Side-chain edits in a minibinder against ThiS

The target was the thiamine biosynthesis protein ThiS from Pandoraea.

Target sequence: MATVTFAPAIQRHVPVDEQRVDGANVQEVLAQCVAQTPALRGYLFNDQGRLRAHVAVFVDGRLIRDRRTLGDALTGASSVYVAQALSGG

Starting binder sequence: SEEERRRMREIVENLVHAIRHMLRMLAGGSPEEVRRAKREILEFFLKDVKDDPEIQKIIREVAEKL

Co-folded model of the target and the binder:
Amino acid sequence: MATVTFAPAIQRHVPVDEQRVDGANVQEVLAQCVAQTPALRGYLFNDQGRLRAHVAVFVDGRLIRDRRTLGDALTGASSVYVAQALSGG
Amino acid sequence: SEEERRRMREIVENLVHAIRHMLRMLAGGSPEEVRRAKREILEFFLKDVKDDPEIQKIIREVAEKL
């Protein structure tokens, strides 16, 4: 189970709080976040289901390495931070 | 313009929050690990403003201070 935290810039646009979700990798964890808060989908992913270029995802303080598959592995104590460099206004 | 100033403030705020989050997560880590993680964040942000040298300079200065 991972803890997912969202940067303030995202929270200003999507009513989302810190979440605890199950997932073996970043893809599964973000899918659970979207399931809990559907408004996140358009904010995090494009129409092809890929992470938007301006969205940064961190695991334990480090940027993920696999943005295409989101296959970065998580442990039971992992902290995921979701941010963006540029907000969509 | 006012739009450009707003964009710059937003990018800087997002950078500061991201670096401060990294610093909290890597508290107790080696100085080299922290430096590498900060560089990765900076490079991610610089890609989003590659057409704006002034914002690039400010982002680099902000990251260096943190």
């Amino acid at each position: 189970m991972a803890t997912v935290t969202f940067a303030p810039a995202i929270q200003r646009h999507v009513p989302v709080d810190e979440q605890r979700v199950d997932g073996a990798n970043v893809q599964e964890v973000l899918a659970q976040c979207v399931a809990q808060t559907p408004a996140l989908r358009g904010y995090l992913f494009n129409d092809q289901g890929r992470l938007r270029a301006h969205v940064a995802v961190f695991v334990d303080g480090r940027l993920i390495r696999d943005r295409r598959t989101l296959g970065d592995a998580l442990t039971g104590a992992s902290s995921v931070y979701v941010a963006q460099a540029l907000s969509g206004g | 313009s006012e739009e450009e100033r707003r964009r710059m403030r937003e990018i800087v705020e997002n950078l500061v929050h991201a670096i401060r989050h990294m610093l909290r997560m890597l508290a107790g880590g080696s100085p080299e690990e922290v430096r590498r993680a900060k560089r990765e964040i900076l490079e991610f942000f610089l890609k989003d403003v590659k057409d704006d040298p002034e914002i690039q300079k400010i982002i680099r200065e902000v990251a260096e201070k943190l």

All structures and binding outcomes here are predictions from a modeled interface, not measurements.

The first mutant changed binder His17 to Met, Glu40 to Trp and Phe44 to Ile. In the starting design, the initial baseline, His17 touched target Pro8, Glu40 formed salt bridges with target Arg62 and Arg65, and Phe44 lay against target His54, Val55, Ala56, Leu63, Arg67 and Ala85. Predicted affinity decreased sharply. No reliable pose emerged, perhaps partly because isoleucine could not cover the patch beneath the ring.

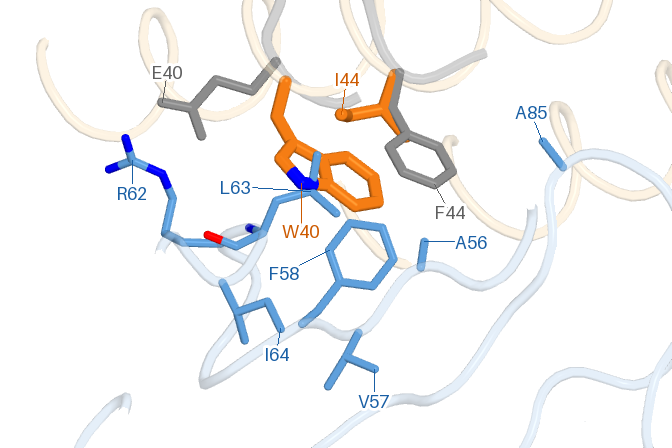
Phe44 to Ile and Glu40 to Trp overlaid on the baseline pose near target Ala56, Arg62 and Leu63, with old side chains gray, new ones orange and target residues blue. Dashes in these pictures mark polar contacts in a single prediction; the description keeps to bonds found in a majority of the models.

Ile11 to Val, Met25 to Arg and Ile41 to Gln altered binder residues that rested on target Leu86, the Asp60–Gly61 loop and Phe58, respectively. This mutant ranked far worse and could not be placed with confidence. Shrinking one nonpolar side chain and making the others polar probably eroded the hydrophobic contact surface.

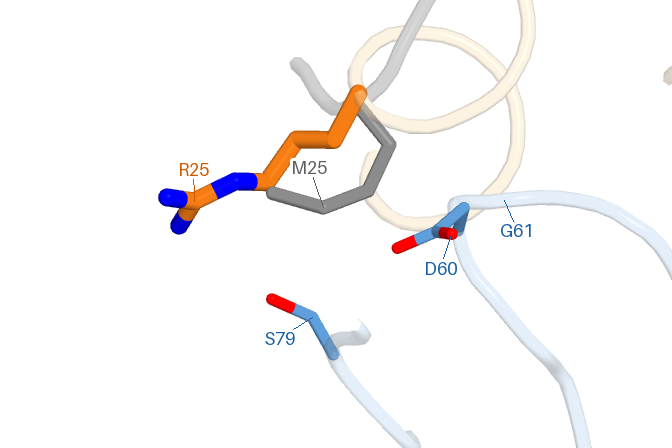
Met25 to Arg overlaid on the baseline pose near target Asp60, Gly61 and Ser79.

The next mutant combined Glu10 to Gln, Asn14 to Val and Phe44 to Trp. Glu10 had hydrogen-bonded to target Ser87 and Asn14 to the backbone of target Gln84 and Ala85, while Phe44 covered its broad patch. It came out far behind in the prediction. The binder shifted, with Trp44 on target Ala56, Phe58, Ala83 and Ala85, and Gln10 and Val14 only grazing the surface. Valine's inability to form side-chain hydrogen bonds and tryptophan's bulk may both have contributed.

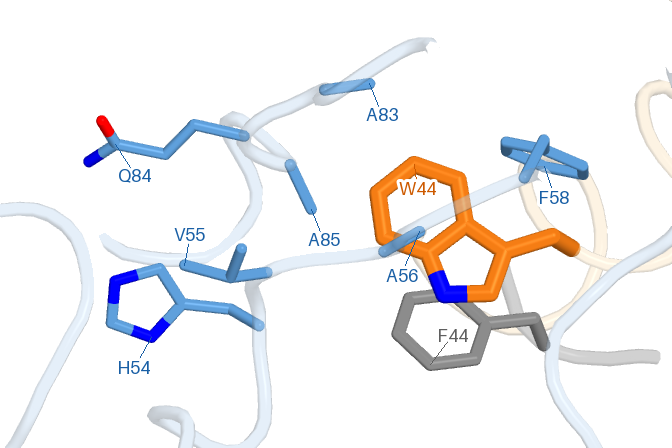
Phe44 to Trp near target Ala56, Phe58, Ala83 and Ala85.

Glu10 to Trp, Phe44 to Ile and Phe45 to Val replaced the partner of target Ser87 and both rings touching target Ala85. The mutant was predicted to bind much worse. Its pose was uncertain, and the smaller branched side chains may have left the interface underfilled.

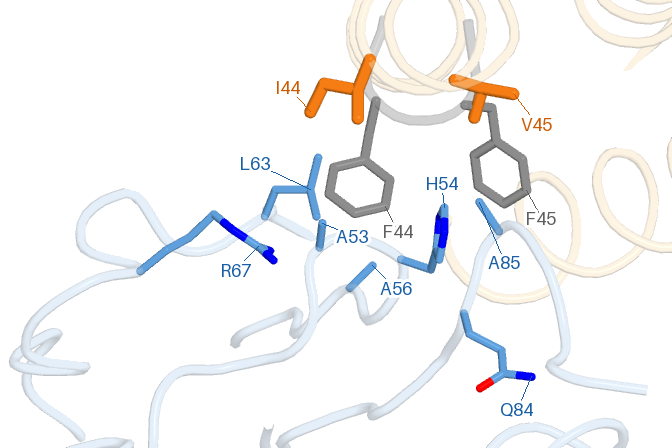
Phe44 to Ile and Phe45 to Val overlaid on the baseline pose near target His54, Ala56 and Ala85.

Met25 to Gln, Phe45 to His and Asp48 to Asn came next. Met25 had touched target Asp60 and Gly61, Phe45 and Asp48 had met target Ala85, and Asp48 had hydrogen-bonded to target His54. Predicted affinity decreased. Gln25 gained a hydrogen bond to target Ser79, but His45 made only glancing contact and Asn48 lost the His54 bond. New polar contacts apparently did not repay the losses.

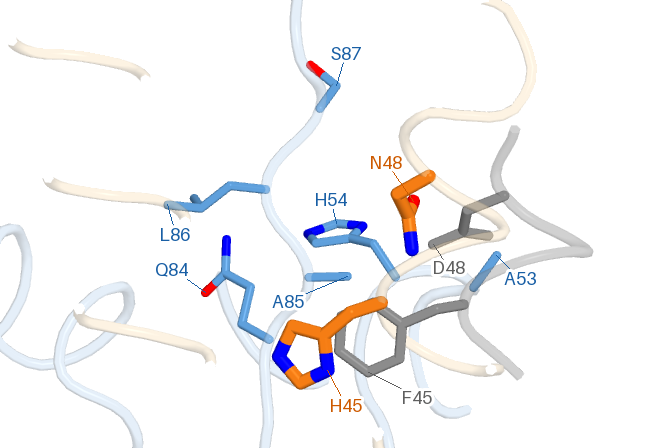
Asp48 to Asn and Phe45 to His near target His54, Gln84 and Ala85.

The same positions, facing target Asp60, Gly61, Ala85 and His54, then received Met25 to Ser, Phe45 to Arg and Asp48 to Asn. This combination ranked far worse, with no dependable pose. A charged arginine beside the methyl group of target Ala85 was one plausible cost.

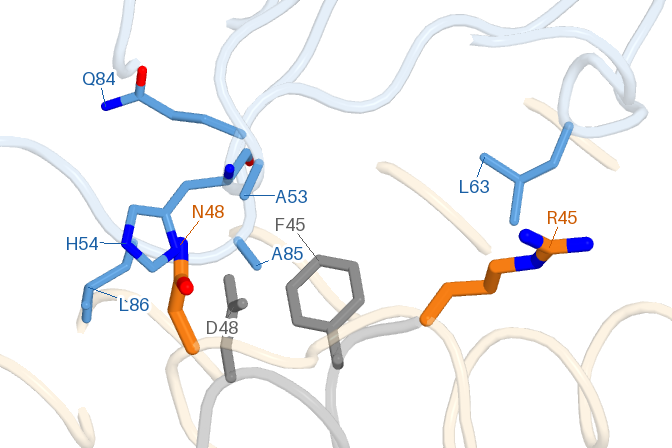
Asp48 to Asn and Phe45 to Arg overlaid on the baseline pose near target His54 and Ala85.

Phe44 to Gly and Phe45 to Tyr changed the rings lying on the target's Ala56 patch and Ala85. A large decrease in predicted affinity followed, and the binder's placement was unresolved. Glycine removes the side chain and tends to destabilize helices, making it the likelier cause, although neither edit was tested alone.

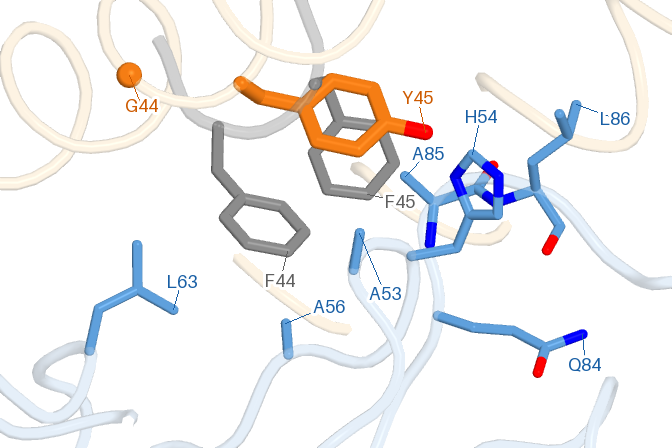
Phe44 to Gly and Phe45 to Tyr overlaid on the baseline pose near target Ala56, Leu63 and Ala85.

Arg7 to Val and Arg36 to Glu replaced one binder arginine resting on target Leu86 and another near the like charge of target Arg62. The mutant ranked about the same and was not kept. Both new residues only brushed those partners, so relief of repulsion may have offset lost packing, or neither position mattered much.

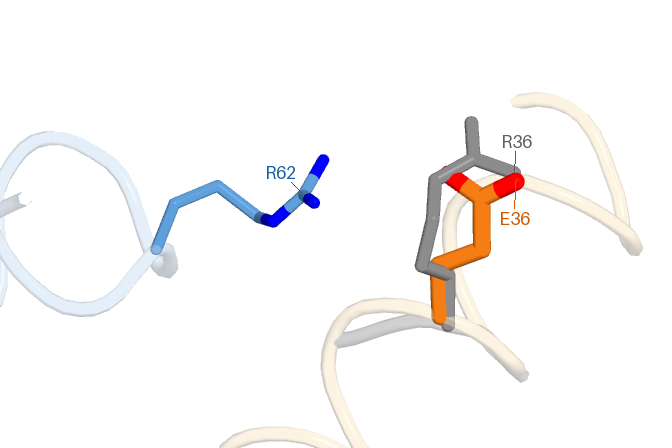
Arg36 to Glu near target Arg62.

Glu10 to Thr, Ala37 to Ser and Phe45 to Thr altered contacts with target Ser87, Arg62 and Ala85, respectively. The mutant came out behind in the prediction. Thr10 met target Leu86 and Ser37 hydrogen-bonded to the backbone of target Gly61, but Thr45 made no lasting contact, and binder Asn14 lost its bond to target Gln84. Reduced contact around target Gln84 and Ala85 possibly outweighed the gains.

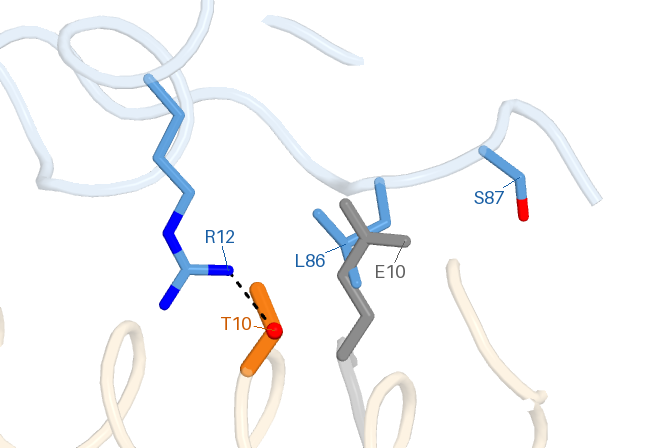
Glu10 to Thr near target Arg12, Leu86 and Ser87.

Glu10 to Thr was then joined by Ala37 to Leu and Phe44 to Glu, at positions touching target Ser87, Arg62 and the Ala56 patch. Binding was predicted to be far worse, and no convincing pose was found. Burying a carboxylate against a largely nonpolar patch was probably costly.

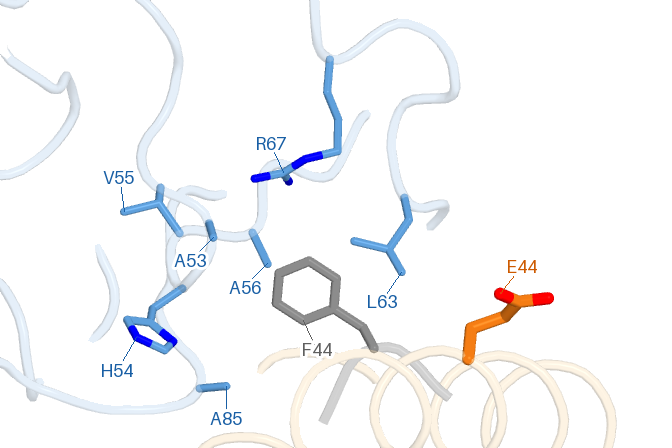
Phe44 to Glu overlaid on the baseline pose near target Val55, Ala56 and Leu63.

Glu40 to Phe and Phe45 to Leu changed the salt-bridge partner of target Arg62 and Arg65 and a ring on target Ala85. Predicted affinity decreased steeply, and the pose was poorly defined. Phenylalanine may have suited the polar surroundings of position 40 badly, though the leucine could also have contributed.

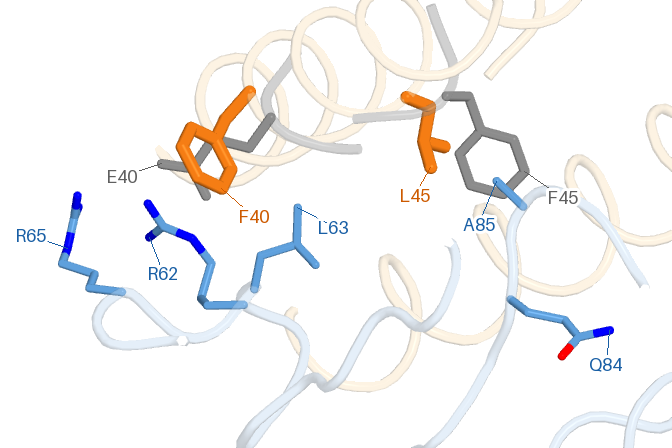
Glu40 to Phe and Phe45 to Leu overlaid on the baseline pose near target Arg62, Arg65 and Ala85.

On the binder's first helix, Glu10 to Ser, Asn14 to Met and His21 to Phe replaced the partners of target Ser87, the Gln84–Ala85 backbone and Tyr81. The mutant ranked far worse and lacked a trustworthy pose. One likely factor was that methionine could not reproduce asparagine's hydrogen bonds.

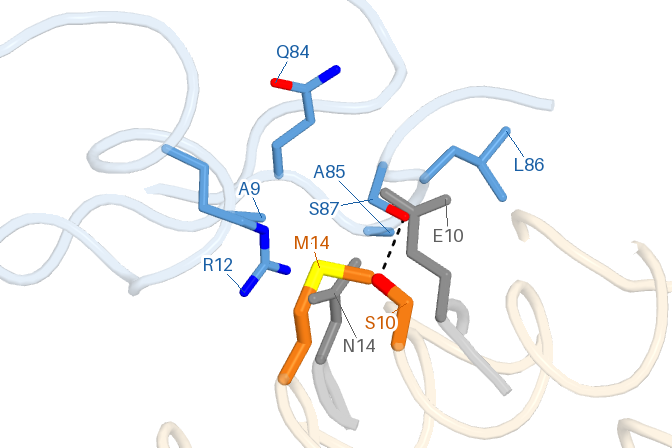
Asn14 to Met and Glu10 to Ser near target Gln84, Ala85 and Ser87.

Leu26 to Trp and Phe44 to Lys changed a residue that skimmed target Asp60 and Arg62 and the ring on the Ala56 patch. The pair fell far behind in the prediction, without a settled pose. As with glutamate, a charge at position 44 seemed ill suited to the nonpolar surface.

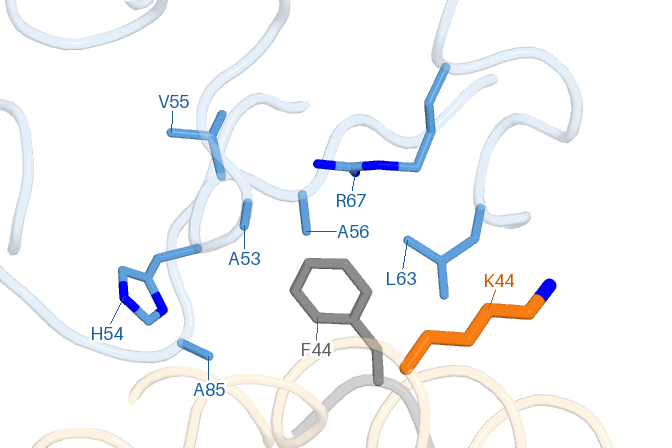
Phe44 to Lys overlaid on the baseline pose near target Ala56, Leu63 and Arg67.

Asn14 to Ser, Leu26 to Phe and Glu40 to Phe involved the bonds to the target's Gln84–Ala85 backbone, a faint contact near Asp60, and the salt bridges to Arg62 and Arg65. The mutant was predicted to bind much worse and could not be positioned reliably. Serine may have been too short to reach the backbone, and position 40 again held a nonpolar ring among charges.

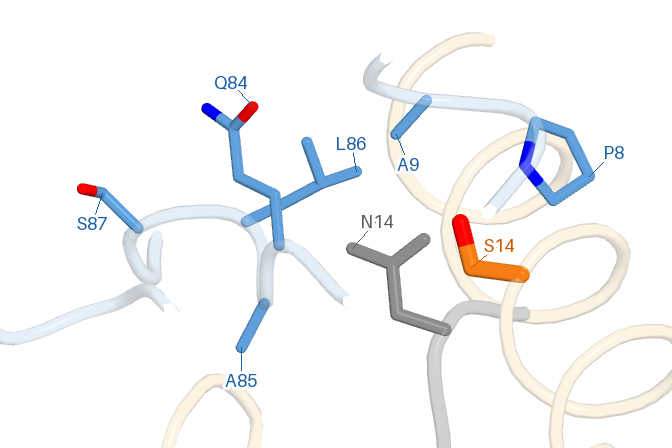
Asn14 to Ser near target Ala9, Gln84 and Ala85.

Glu10 to Leu and His21 to Tyr replaced the residues that hydrogen-bonded to target Ser87 and leaned on target Tyr81. Predicted affinity increased, and this mutant became the baseline. Leu10 lay against Ser87, while Tyr21 kept the Tyr81 contact, reached target Phe58 and Gly61, and hydrogen-bonded to the side chain and backbone of target Ser79. A larger ring tipped with a hydroxyl plausibly suited this mixed aromatic and polar site, although its share of the gain was not isolated.

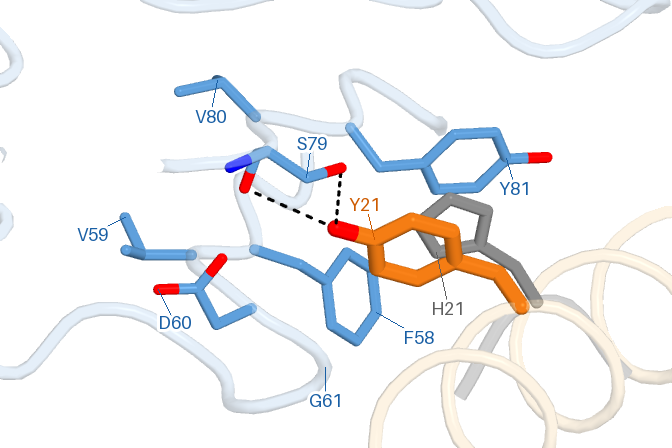
His21 to Tyr near target Phe58, Gly61, Ser79 and Tyr81.

Asn14 to Phe and Asp48 to Tyr were made on this baseline, where Asn14 bonded to the backbone of target Gln84 and Asp48 touched target His54, Ala85 and Leu86. The mutant ranked far worse. No clear pose emerged, suggesting that bulky rings did not fit one or both of these small polar positions.

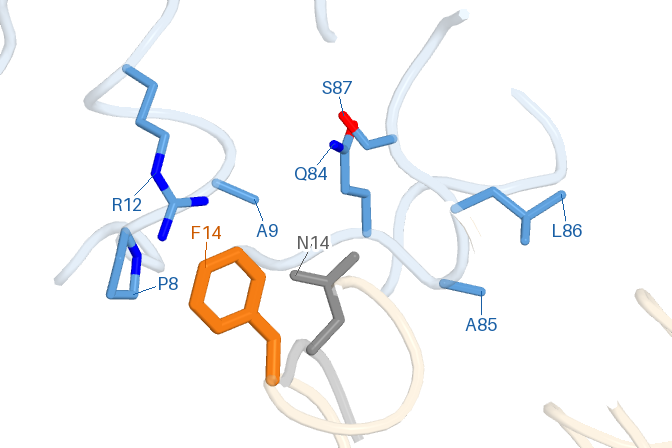
Asn14 to Phe overlaid on the baseline pose near target Gln84, Ala85 and Leu86.

Tyr21 to Trp and Glu33 to Gln changed the ring bonded to target Ser79 and a residue in marginal contact with target Arg62. Predicted affinity decreased greatly. Trp21 spread over target Thr5, Phe58, Asp60, Gly61 and Ser79 through Tyr81 without hydrogen bonds, and Gln33 had no stable partner. Binder Asn14, Ala18 and Met25 also lost contacts, so the larger ring may have disturbed its neighbors' fit.

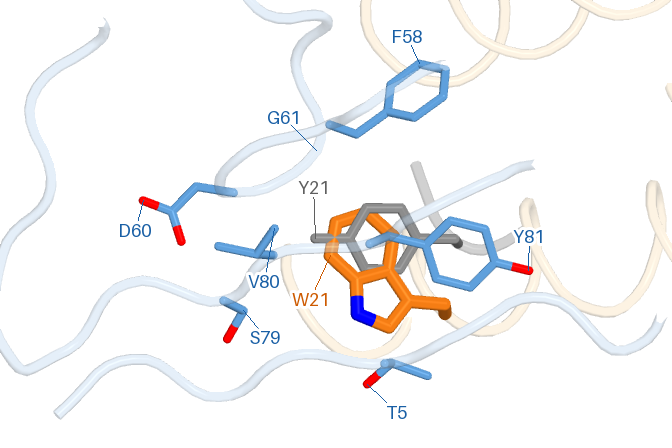
Tyr21 to Trp near target Thr5, Phe58, Ser79 and Tyr81.

His17 to Arg, Ala37 to Glu and Glu40 to Arg followed. His17 had touched target Pro8, while Ala37 rested on target Arg62 and Glu40 formed a salt bridge with it. The mutant came out ahead in the prediction and became the baseline. Arg17 and Glu37 kept the packing contacts, and Glu37 added a salt bridge to target Arg65. Arg40 lay along target Leu63 and Arg65 and hydrogen-bonded to the backbone of Leu63 and Ile64. Those bonds and the nearby Glu37 probably compensated for placing Arg40 beside a like charge.

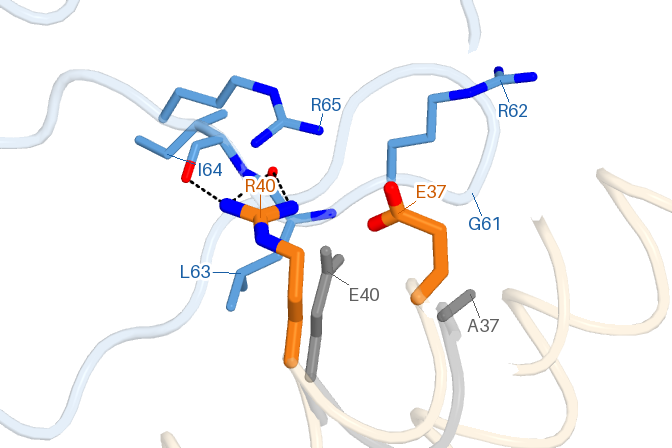
Glu40 to Arg and Ala37 to Glu near target Arg62, Leu63, Ile64 and Arg65.

Another mutant carried Arg7 to Lys, Asp48 to Asn and Lys57 to Arg. Arg7 and Asp48 had hydrogen-bonded to the backbone of target Ser87, Asp48 also to target His54, and Lys57 had no persistent contact. Predicted affinity was essentially unchanged, and the baseline stayed. Lys7 and Arg57 did not engage the target, while Asn48 still touched target His54 and Ala85. The contacts did not explain why losing those bonds cost so little.

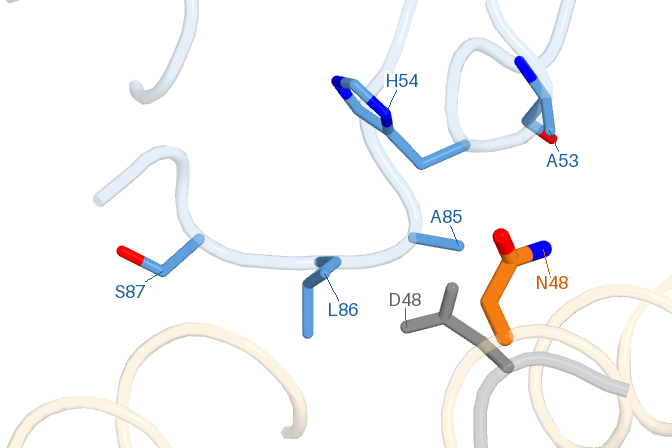
Asp48 to Asn near target His54, Ala85 and Ser87.

The best design overall carried Glu10 to Leu, His17 to Arg, His21 to Tyr, Ala37 to Glu and Glu40 to Arg. It ranked far better than the start, and its interface was modeled with confidence.

Final binder sequence: SEEERRRMRLIVENLVRAIRYMLRMLAGGSPEEVRREKRRILEFFLKDVKDDPEIQKIIREVAEKL

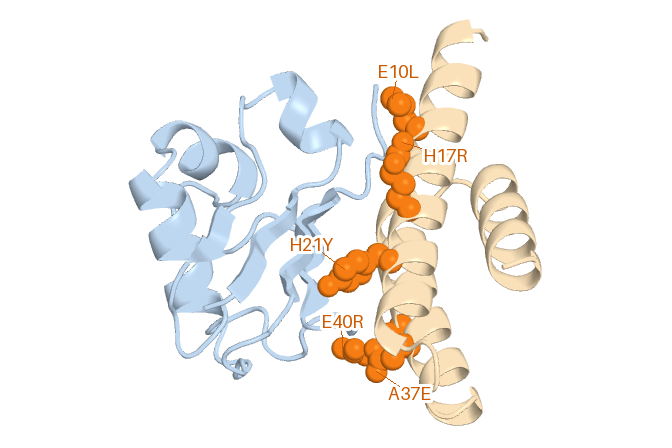
The final complex, with the target pale blue, the binder pale orange and side chains that differ from the start as orange spheres.

Because every mutant combined edits, preferences at single positions remained inferences. The predictions favored a hydrophobic center, with binder Phe44 on the target patch around Ala56 and Leu63, Phe45 on target Ala85, Ala18 and Ile41 on target Phe58, and Leu10 and Ile11 on target Leu86. Around it they favored side chains able to hydrogen-bond to the target backbone: Asn14 to target Gln84, Tyr21 to target Ser79, and Arg40 to target Leu63 and Ile64, accompanied by an acidic residue at binder position 37 facing target Arg65.

Binder positions 7, 36 and 57 tolerated the edits tried, and position 48 could accept asparagine. Every mutant that replaced Asn14, Phe44 or Phe45 ranked worse, so the predictions favored keeping these residues and avoiding aromatic rings at position 40 and tryptophan at position 21.